# Nanobody variants against a Bacillota YCII-related domain-containing protein

Target sequence, possibly one domain of the full protein: MKHYLVKFERTDLKRWKKYVVPHVLYLKKLIKQGHLIVSGPTVNARKDKKEAYLIFKVKNRNVLMTLLEKDPFWYKGLISNYTIEEWKPLFGNLDQLTNEEFNNE

Starting nanobody (VHH): QLQLVESGGGLVQPGGSLRLSCEASGFSLFRKFVYWYRQAPGKQRELVAFIFGRGYPDYADSVKGRFTISRDNAKNTVYLQMNSLRPEDTAIYYCVTDLDKGGDIALYWGKGTPVTVSS

Here is the predicted structure of the unmutated complex.
């Protein structure tokens, strides 16, 4: 199993609201399947561009691309740019992302 | 058993305000996406606003600056504050979340609360 850091960029701020719910449902499905570890938008919202990071755990890059292409944001043409980097997570506490204590209420 | 119950709808004049509430029972809204949809007569349902956790509300362009989504985790409730209401805001408003039901992640809808904006 390999880990990939993926960045999505979106510049179409009008059509994305039609597809955000199917996109969220798809990402939650990937989390349930153990393929997607964490996903979230950057906090500094720009007026003309939205960015998100995704961390995947999958067999290889071909499997990763198959999963990305099934994302409603991808096949509806809303991803204006993306990057993919294989990386090795060395330190962290990913259990904090699912615990009530990760963020204050 | 599981319910989302919307309340706070009604008749209001243009320029008026309403506060919608969505209370969950049988499950927790903690760390869930909660969406407000609306459906005007003869139109498709449209996403109005959504919130996740404490922190990232977002809005349809048509309501941005006029509507505010918020949550009260102690009451297991999400709110939609609607200000500067217009006749085009007339719709049935639905509270929606996504749940793992039978091994699939799917949308779960409240029954809706009607809002009419008319003089």
């Amino acid at each position: 199993m390999k880990h990939y850091l993926v960045k999505f960029e979106r510049t179409d701020l009008k059509r994305w609201k039609k597809y955000v719910v199917p996109h969220v449902l798809y990402l939650k499905k990937l989390i349930k399947q153990g393929h997607l570890i964490v996903s979230g938008p950057t906090v500094n919202a720009r007026k003309d561009k939205k960015e998100a990071y995704l961390i995947f755990k999958v067999k290889n890059r071909n499997v990763l691309m198959t999963l990305l292409e099934k994302d409603p944001f991808w096949y509806k043409g809303l991803i204006s740019n993306y990057t993919i980097e294989e990386w090795k997570p060395l330190f962290g506490n990913l259990d904090q992302l699912t615990n009530e204590e990760f963020n204050n209420e | 058993q599981l319910q989302l119950v919307e309340s706070g709808g009604g008749l209001v004049q243009p320029g008026g305000s309403l506060r919608l509430s969505c209370e969950a029972s049988g499950f927790s809204l903690f760390r869930k996406f909660v969406y407000w949809y609306r459906q005007a007569p003869g139109k498709q349902r449209e996403l109005v606003a959504f919130i996740f956790g404490r922190g990232y509300p977002d809005y349809a362009d048509s309501v941005k600056g006029r509507f505010t989504i918020s949550r009260d985790n102690a009451k297991n409730t999400v709110y939609l504050q609607m200000n500067s209401l217009r006749p085009e805001d007339t719709a049935i408003y639905y509270c929606v979340t996504d749940l793992d039901k039978g091994g699939d992640i799917a949308l779960y809808w409240g029954k809706g609360t009607p809002v009419t904006v008319s003089s």

The site centred on a helical stretch of the target, where hydrophobic W16, V20, V21, V24 and L25 lay among K17, K28, K29 and K32. It also included the target's C-terminal segment from T98 onward.

Every statement about binding here rests on computed structures and predicted interface quality, with no experiment behind it. Residues are numbered sequentially along each chain, not by an antibody scheme.

## R54H/Y59W/D98M

In the binder's CDR2, R54 rested against target N104, and the Y59 backbone hydrogen-bonded to target K17. In CDR3, D98 touched target L25 and formed a salt bridge with target K28. With all three replaced, predicted affinity was much lower. No reliable pose emerged, so the loss of the salt bridge is only one possible cause.

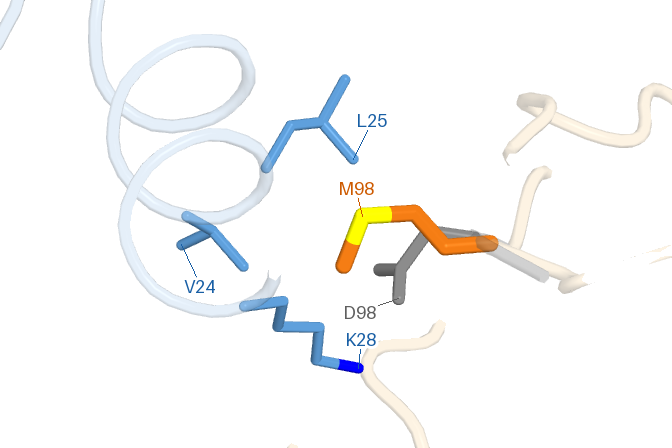
D98M overlaid on the earlier pose, with the old side chain gray, the new one orange, and target V24, L25 and K28 blue. These views use one predicted model apiece and draw its polar contacts as dashes; the text follows the consensus of the predictions, so the two can differ.

## F30D/F33Y/G103F

In CDR1, F30 lay against target E105 and F33 against target V24 and K28, while CDR3's G103 grazed target K32. Computed binding went down. The candidate could not be placed with confidence, leaving no contacts to explain the drop.

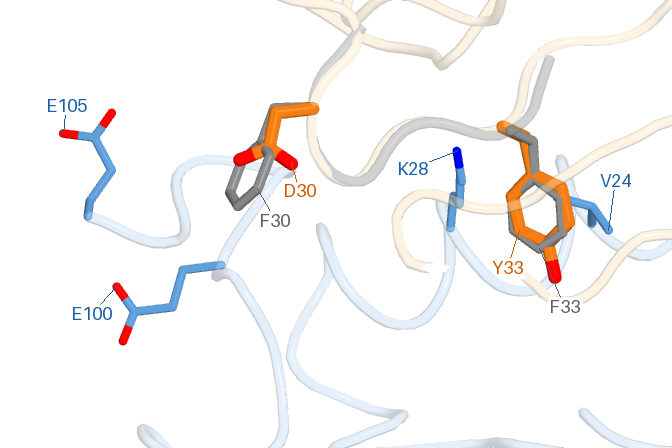
F33Y and F30D with target V24, K28, E100 and E105.

## R31M/I105Y/L107M

CDR1's R31 hydrogen-bonded to the target backbone at T98 and E100. In CDR3, I105 met target K28, and L107 met target V21 and L25. The modelled interaction got much weaker. Without a dependable pose, the cause remained unclear.

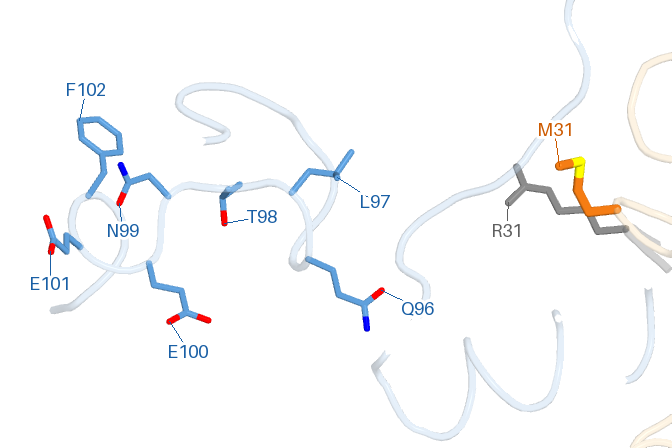
R31M beside the target segment from Q96 to F102.

## I105F

This candidate, again made from the starting design, changed only the CDR3 isoleucine that leaned on target K28. Predicted affinity was higher, and I105F was carried forward. The phenylalanine reached across target L25, K28 and K29, probably covering more of the leucine and the lysines' hydrocarbon stems. Salt bridges also appeared from binder R54 to target E100 and from binder D104 to target K29.

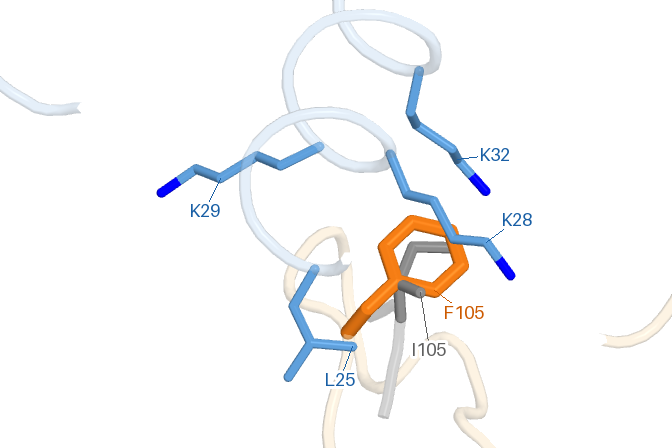
I105F with target L25, K28, K29 and K32.

## D58Q

D58 in CDR2 sat against target W16. With glutamine there, computed binding went up, giving a new best design so far. Q58 kept the contact, and a neutral amide may suit the tryptophan ring better than a carboxylate. Binder E46 also gained a salt bridge to target K17, while the backbone bond from binder Y59 to that lysine disappeared.

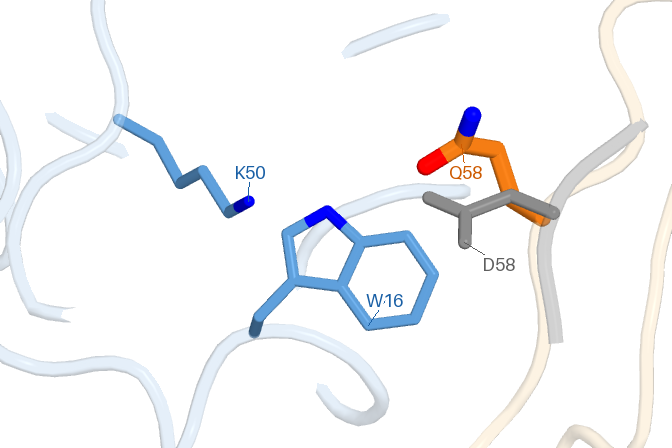
D58Q with target W16 and K50.

## F105W

Binder F105, then spanning target L25, K28, K29 and K32, was enlarged to tryptophan. The modelled interaction became far weaker. W105 hydrogen-bonded to the backbone of target K28 but packed against that residue alone, and binder D104 lost its salt bridge to target K29. The larger ring apparently could not lie across the helix as phenylalanine had.

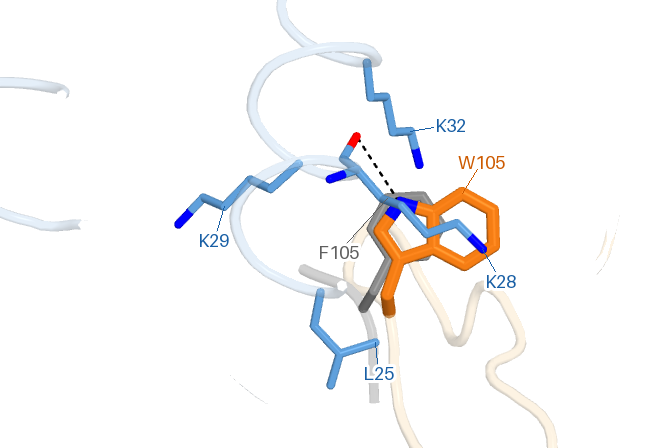
F105W with target L25, K28, K29 and K32.

## A106T

A106 in CDR3 only brushed target L25. Threonine left predicted affinity about the same and was not kept. It made no consistent target contact, suggesting that this position contributed little.

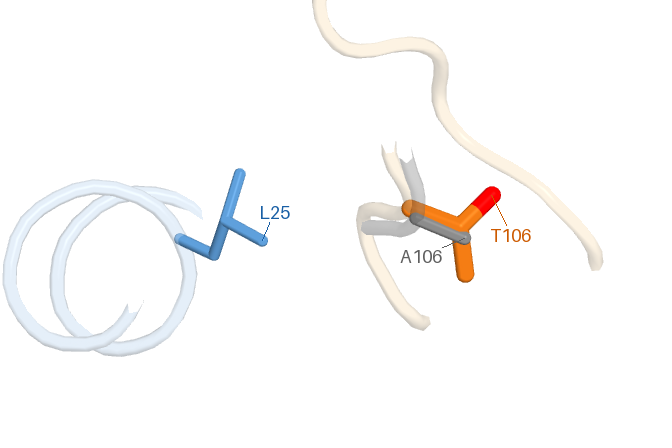
A106T with target L25.

## F52S/R54N/Y56F

All three positions were in CDR2. F52 touched target F102, R54 touched target N103 and paired with target E100, and Y56 had no stable partner. Computed binding went up sharply, and this became the best design so far.

N54 hydrogen-bonded to the target backbone at T98 and E100, and met target F102 through both packing and a backbone-to-backbone hydrogen bond. F56 settled against target P41 and F102, while S52 made no lasting contact. Smaller residues at 52 and 54 may have let the loop fit closer to the target's C-terminal segment, though this candidate alone could not divide the credit.

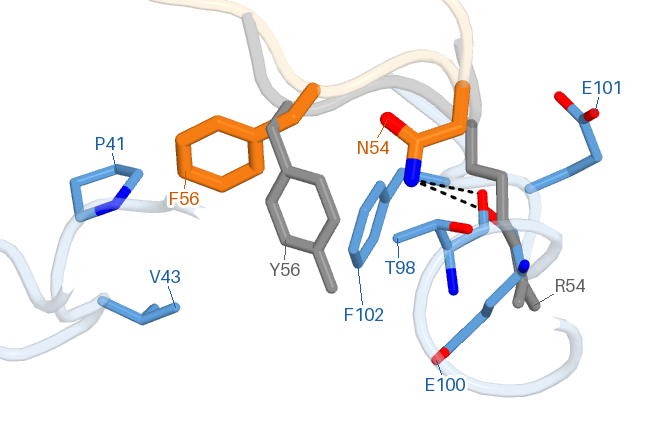
R54N and Y56F, with the old binder overlaid on the new pose, near target P41, T98, E100 and F102.

## G55M

G55 in CDR2 made glancing contact with target F102. Predicted affinity was lower with methionine. M55 found no steady partner, and neighbouring N54 lost its contacts with target E100 and F102. Glycine may allow a loop shape that a residue with a side chain adopts less easily.

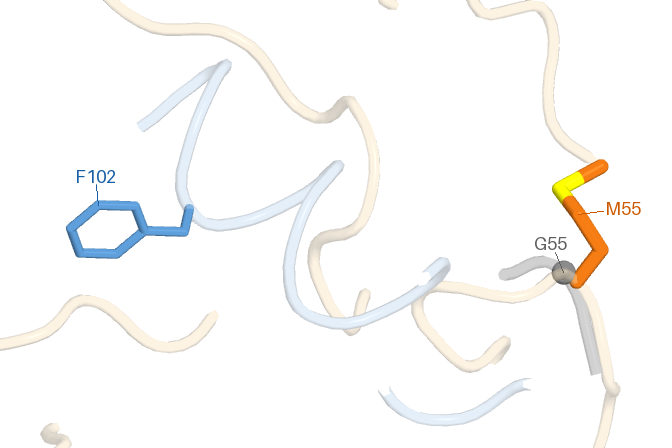
G55M with target F102.

## L107A

The CDR3 leucine covering target V21 and L25 was shortened to alanine. Computed binding went down steeply. A107 scarcely reached either residue, the pose shifted, and the binder framework lost its E46 salt bridge to target K17 and its L47 contact with target V21. The leucine probably helped seat the nanobody on the helix.

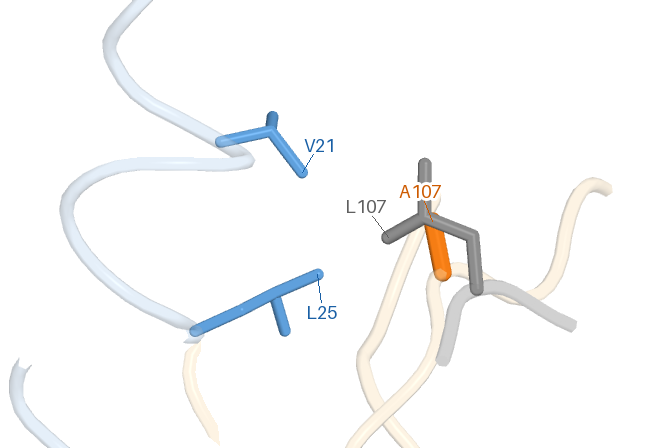
L107A with target V21 and L25.

## Y59H

By this point, Y59 in CDR2 only skimmed target W16. The modelled interaction was essentially unchanged with histidine, and tyrosine stayed. H59 touched the tryptophan just as lightly, consistent with a peripheral position.

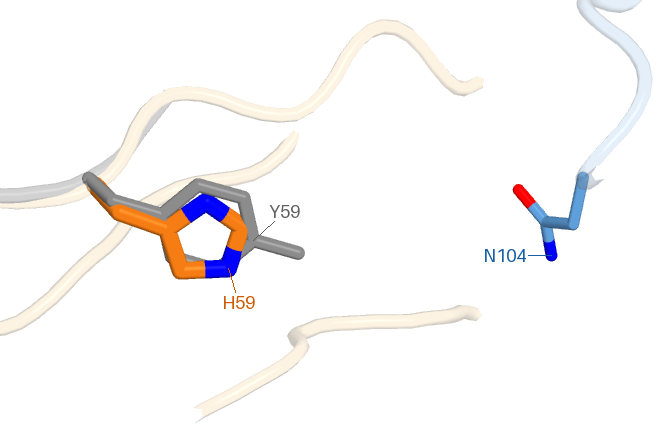
Y59H with target N104.

## N54P/F56S/F105Y

Binder N54 bonded to the target backbone at T98, E100 and F102, binder F56 met target P41 and F102, and binder F105 covered target L25, K28 and K29. Replacing them made predicted affinity far lower. Neither P54 nor S56 held a contact, whereas Y105 kept the helix contacts and added target K32. That points toward CDR2, where proline cannot donate hydrogen bonds, although no substitution was isolated.

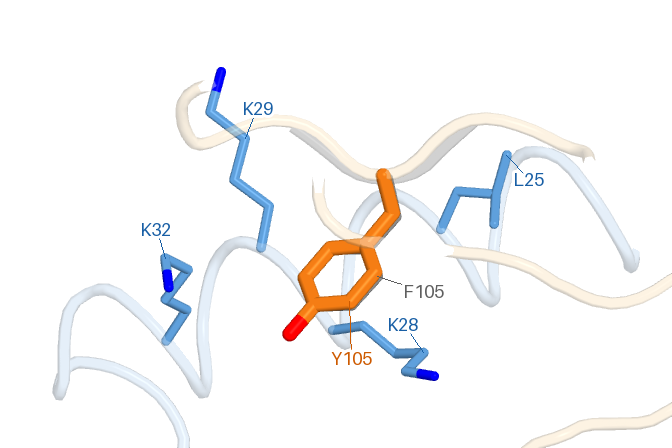
F105Y with target L25, K28, K29 and K32.

## D104W

D104 in CDR3 formed a salt bridge with target K29. The modelled interaction got weaker with tryptophan, which hardly reached the lysine. Losing the charge pair was a likely cause, though CDR2 also lost some contacts with target E100 and F102.

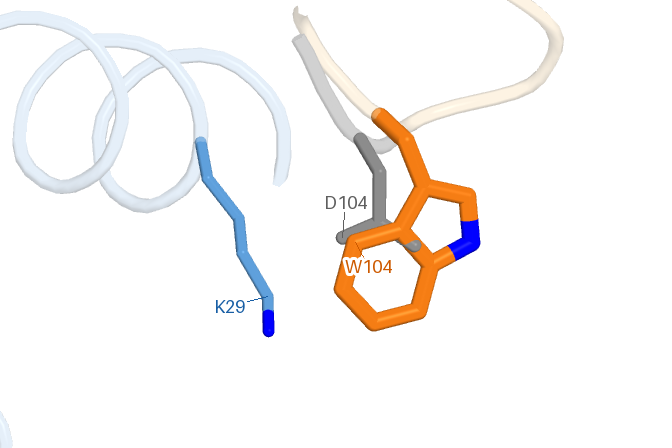
D104W with target K29.

## R31T

In the best design so far, CDR1's R31 hydrogen-bonded to target N99. Computed binding stayed roughly level with threonine, which was not adopted. T31 had no regular contact, and binder N54 lost its hydrogen bonds to target E100 and F102. None of these bonds therefore seemed essential.

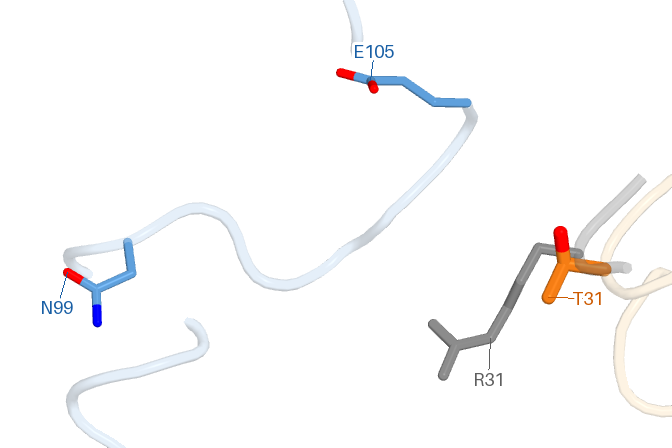
R31T with target N99 and E105.

## L107F

Binder L107, lying on target V21 and L25, was exchanged for an aromatic ring. Predicted affinity was much lower. F107 still touched both residues, but in the binder framework Y37 lost contact with target V21 and L47 with target K17. The extra bulk may have disturbed the surrounding fit.

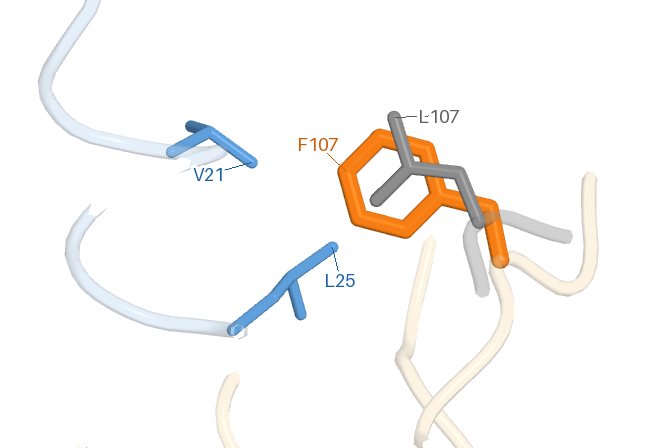
L107F with target V21 and L25.

## F56Y

This substitution restored the starting tyrosine where binder F56 met target P41 and F102. The modelled interaction was about as strong as before, and phenylalanine was retained. Y56 made no persistent contact, and binder N54 again lost its bonds to target E100 and F102. The earlier CDR2 gain thus probably owed more to F52S, R54N or both than to Y56F.

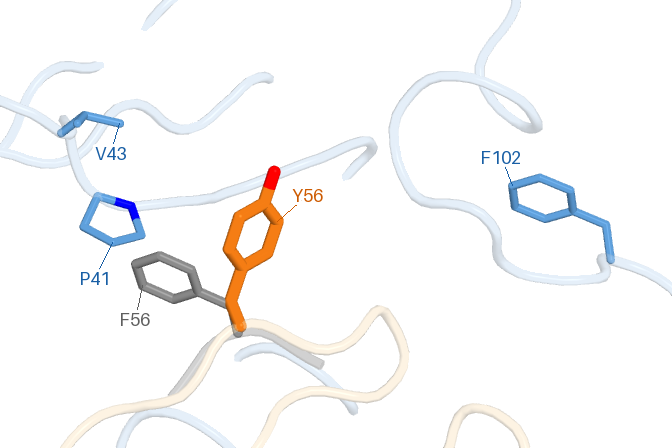
F56Y with target P41, V43 and F102.

## F50V/G103D/F105Q

CDR2's F50 lay on target W16 and V20. In CDR3, G103 grazed target K29 and K32, and F105 covered target L25, K28 and K29. Computed binding went down by a wide margin. The pose moved, V50 retained only target W16, D103 barely reached target K32, and Q105 had no stable contact. Removing two aromatic surfaces from the helix was the likely cost, though their shares could not be separated.

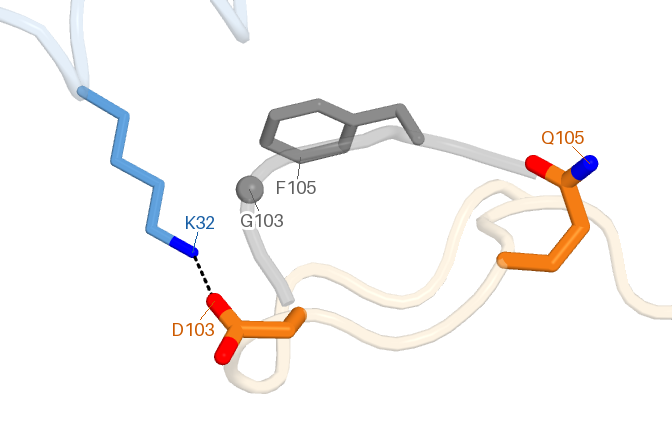
F105Q and G103D, with the old binder overlaid on the new pose, near target K32.

## The design with F52S/R54N/Y56F/D58Q/I105F

The best design overall carried these five substitutions. Its interface was modelled with confidence, and its predicted affinity was much higher than that of the start.

Final sequence: QLQLVESGGGLVQPGGSLRLSCEASGFSLFRKFVYWYRQAPGKQRELVAFISGNGFPQYADSVKGRFTISRDNAKNTVYLQMNSLRPEDTAIYYCVTDLDKGGDFALYWGKGTPVTVSS

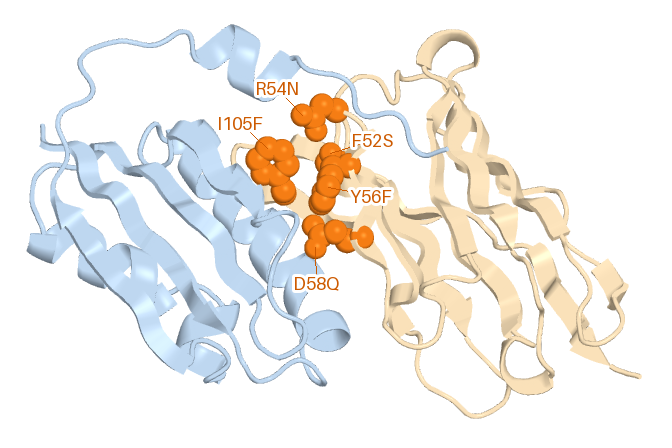
The final complex, with the target pale blue, the binder pale orange and the side chains that differ from the start as orange spheres.

## What this target wants from a binder

The predictions favor closely fitted hydrophobic side chains along the target helix. The clearest cases were binder F105, across target L25, K28 and K29, and binder L107, on target V21 and L25. Binder F33, Y35, Y37, L47 and F50 completed this surface but were not tested singly.

Around that core, the models favor glutamine over aspartate at binder 58, beside target W16, and an acid at binder 104, facing target K29. Binder D98 and D100 made similar pairs with target K28 and K32, though their individual worth was not established. Toward the target's C-terminal segment, the preferred CDR2 had compact S52, N54 and G55, followed by phenylalanine or tyrosine at 56. Binder positions 31, 59 and 106 each tolerated the one substitution tried there alone.

The predictions argue against tryptophan at binder 104 or 105, alanine or phenylalanine at 107, methionine at 55, and combinations that strip aromatic rings from the helix-facing surface.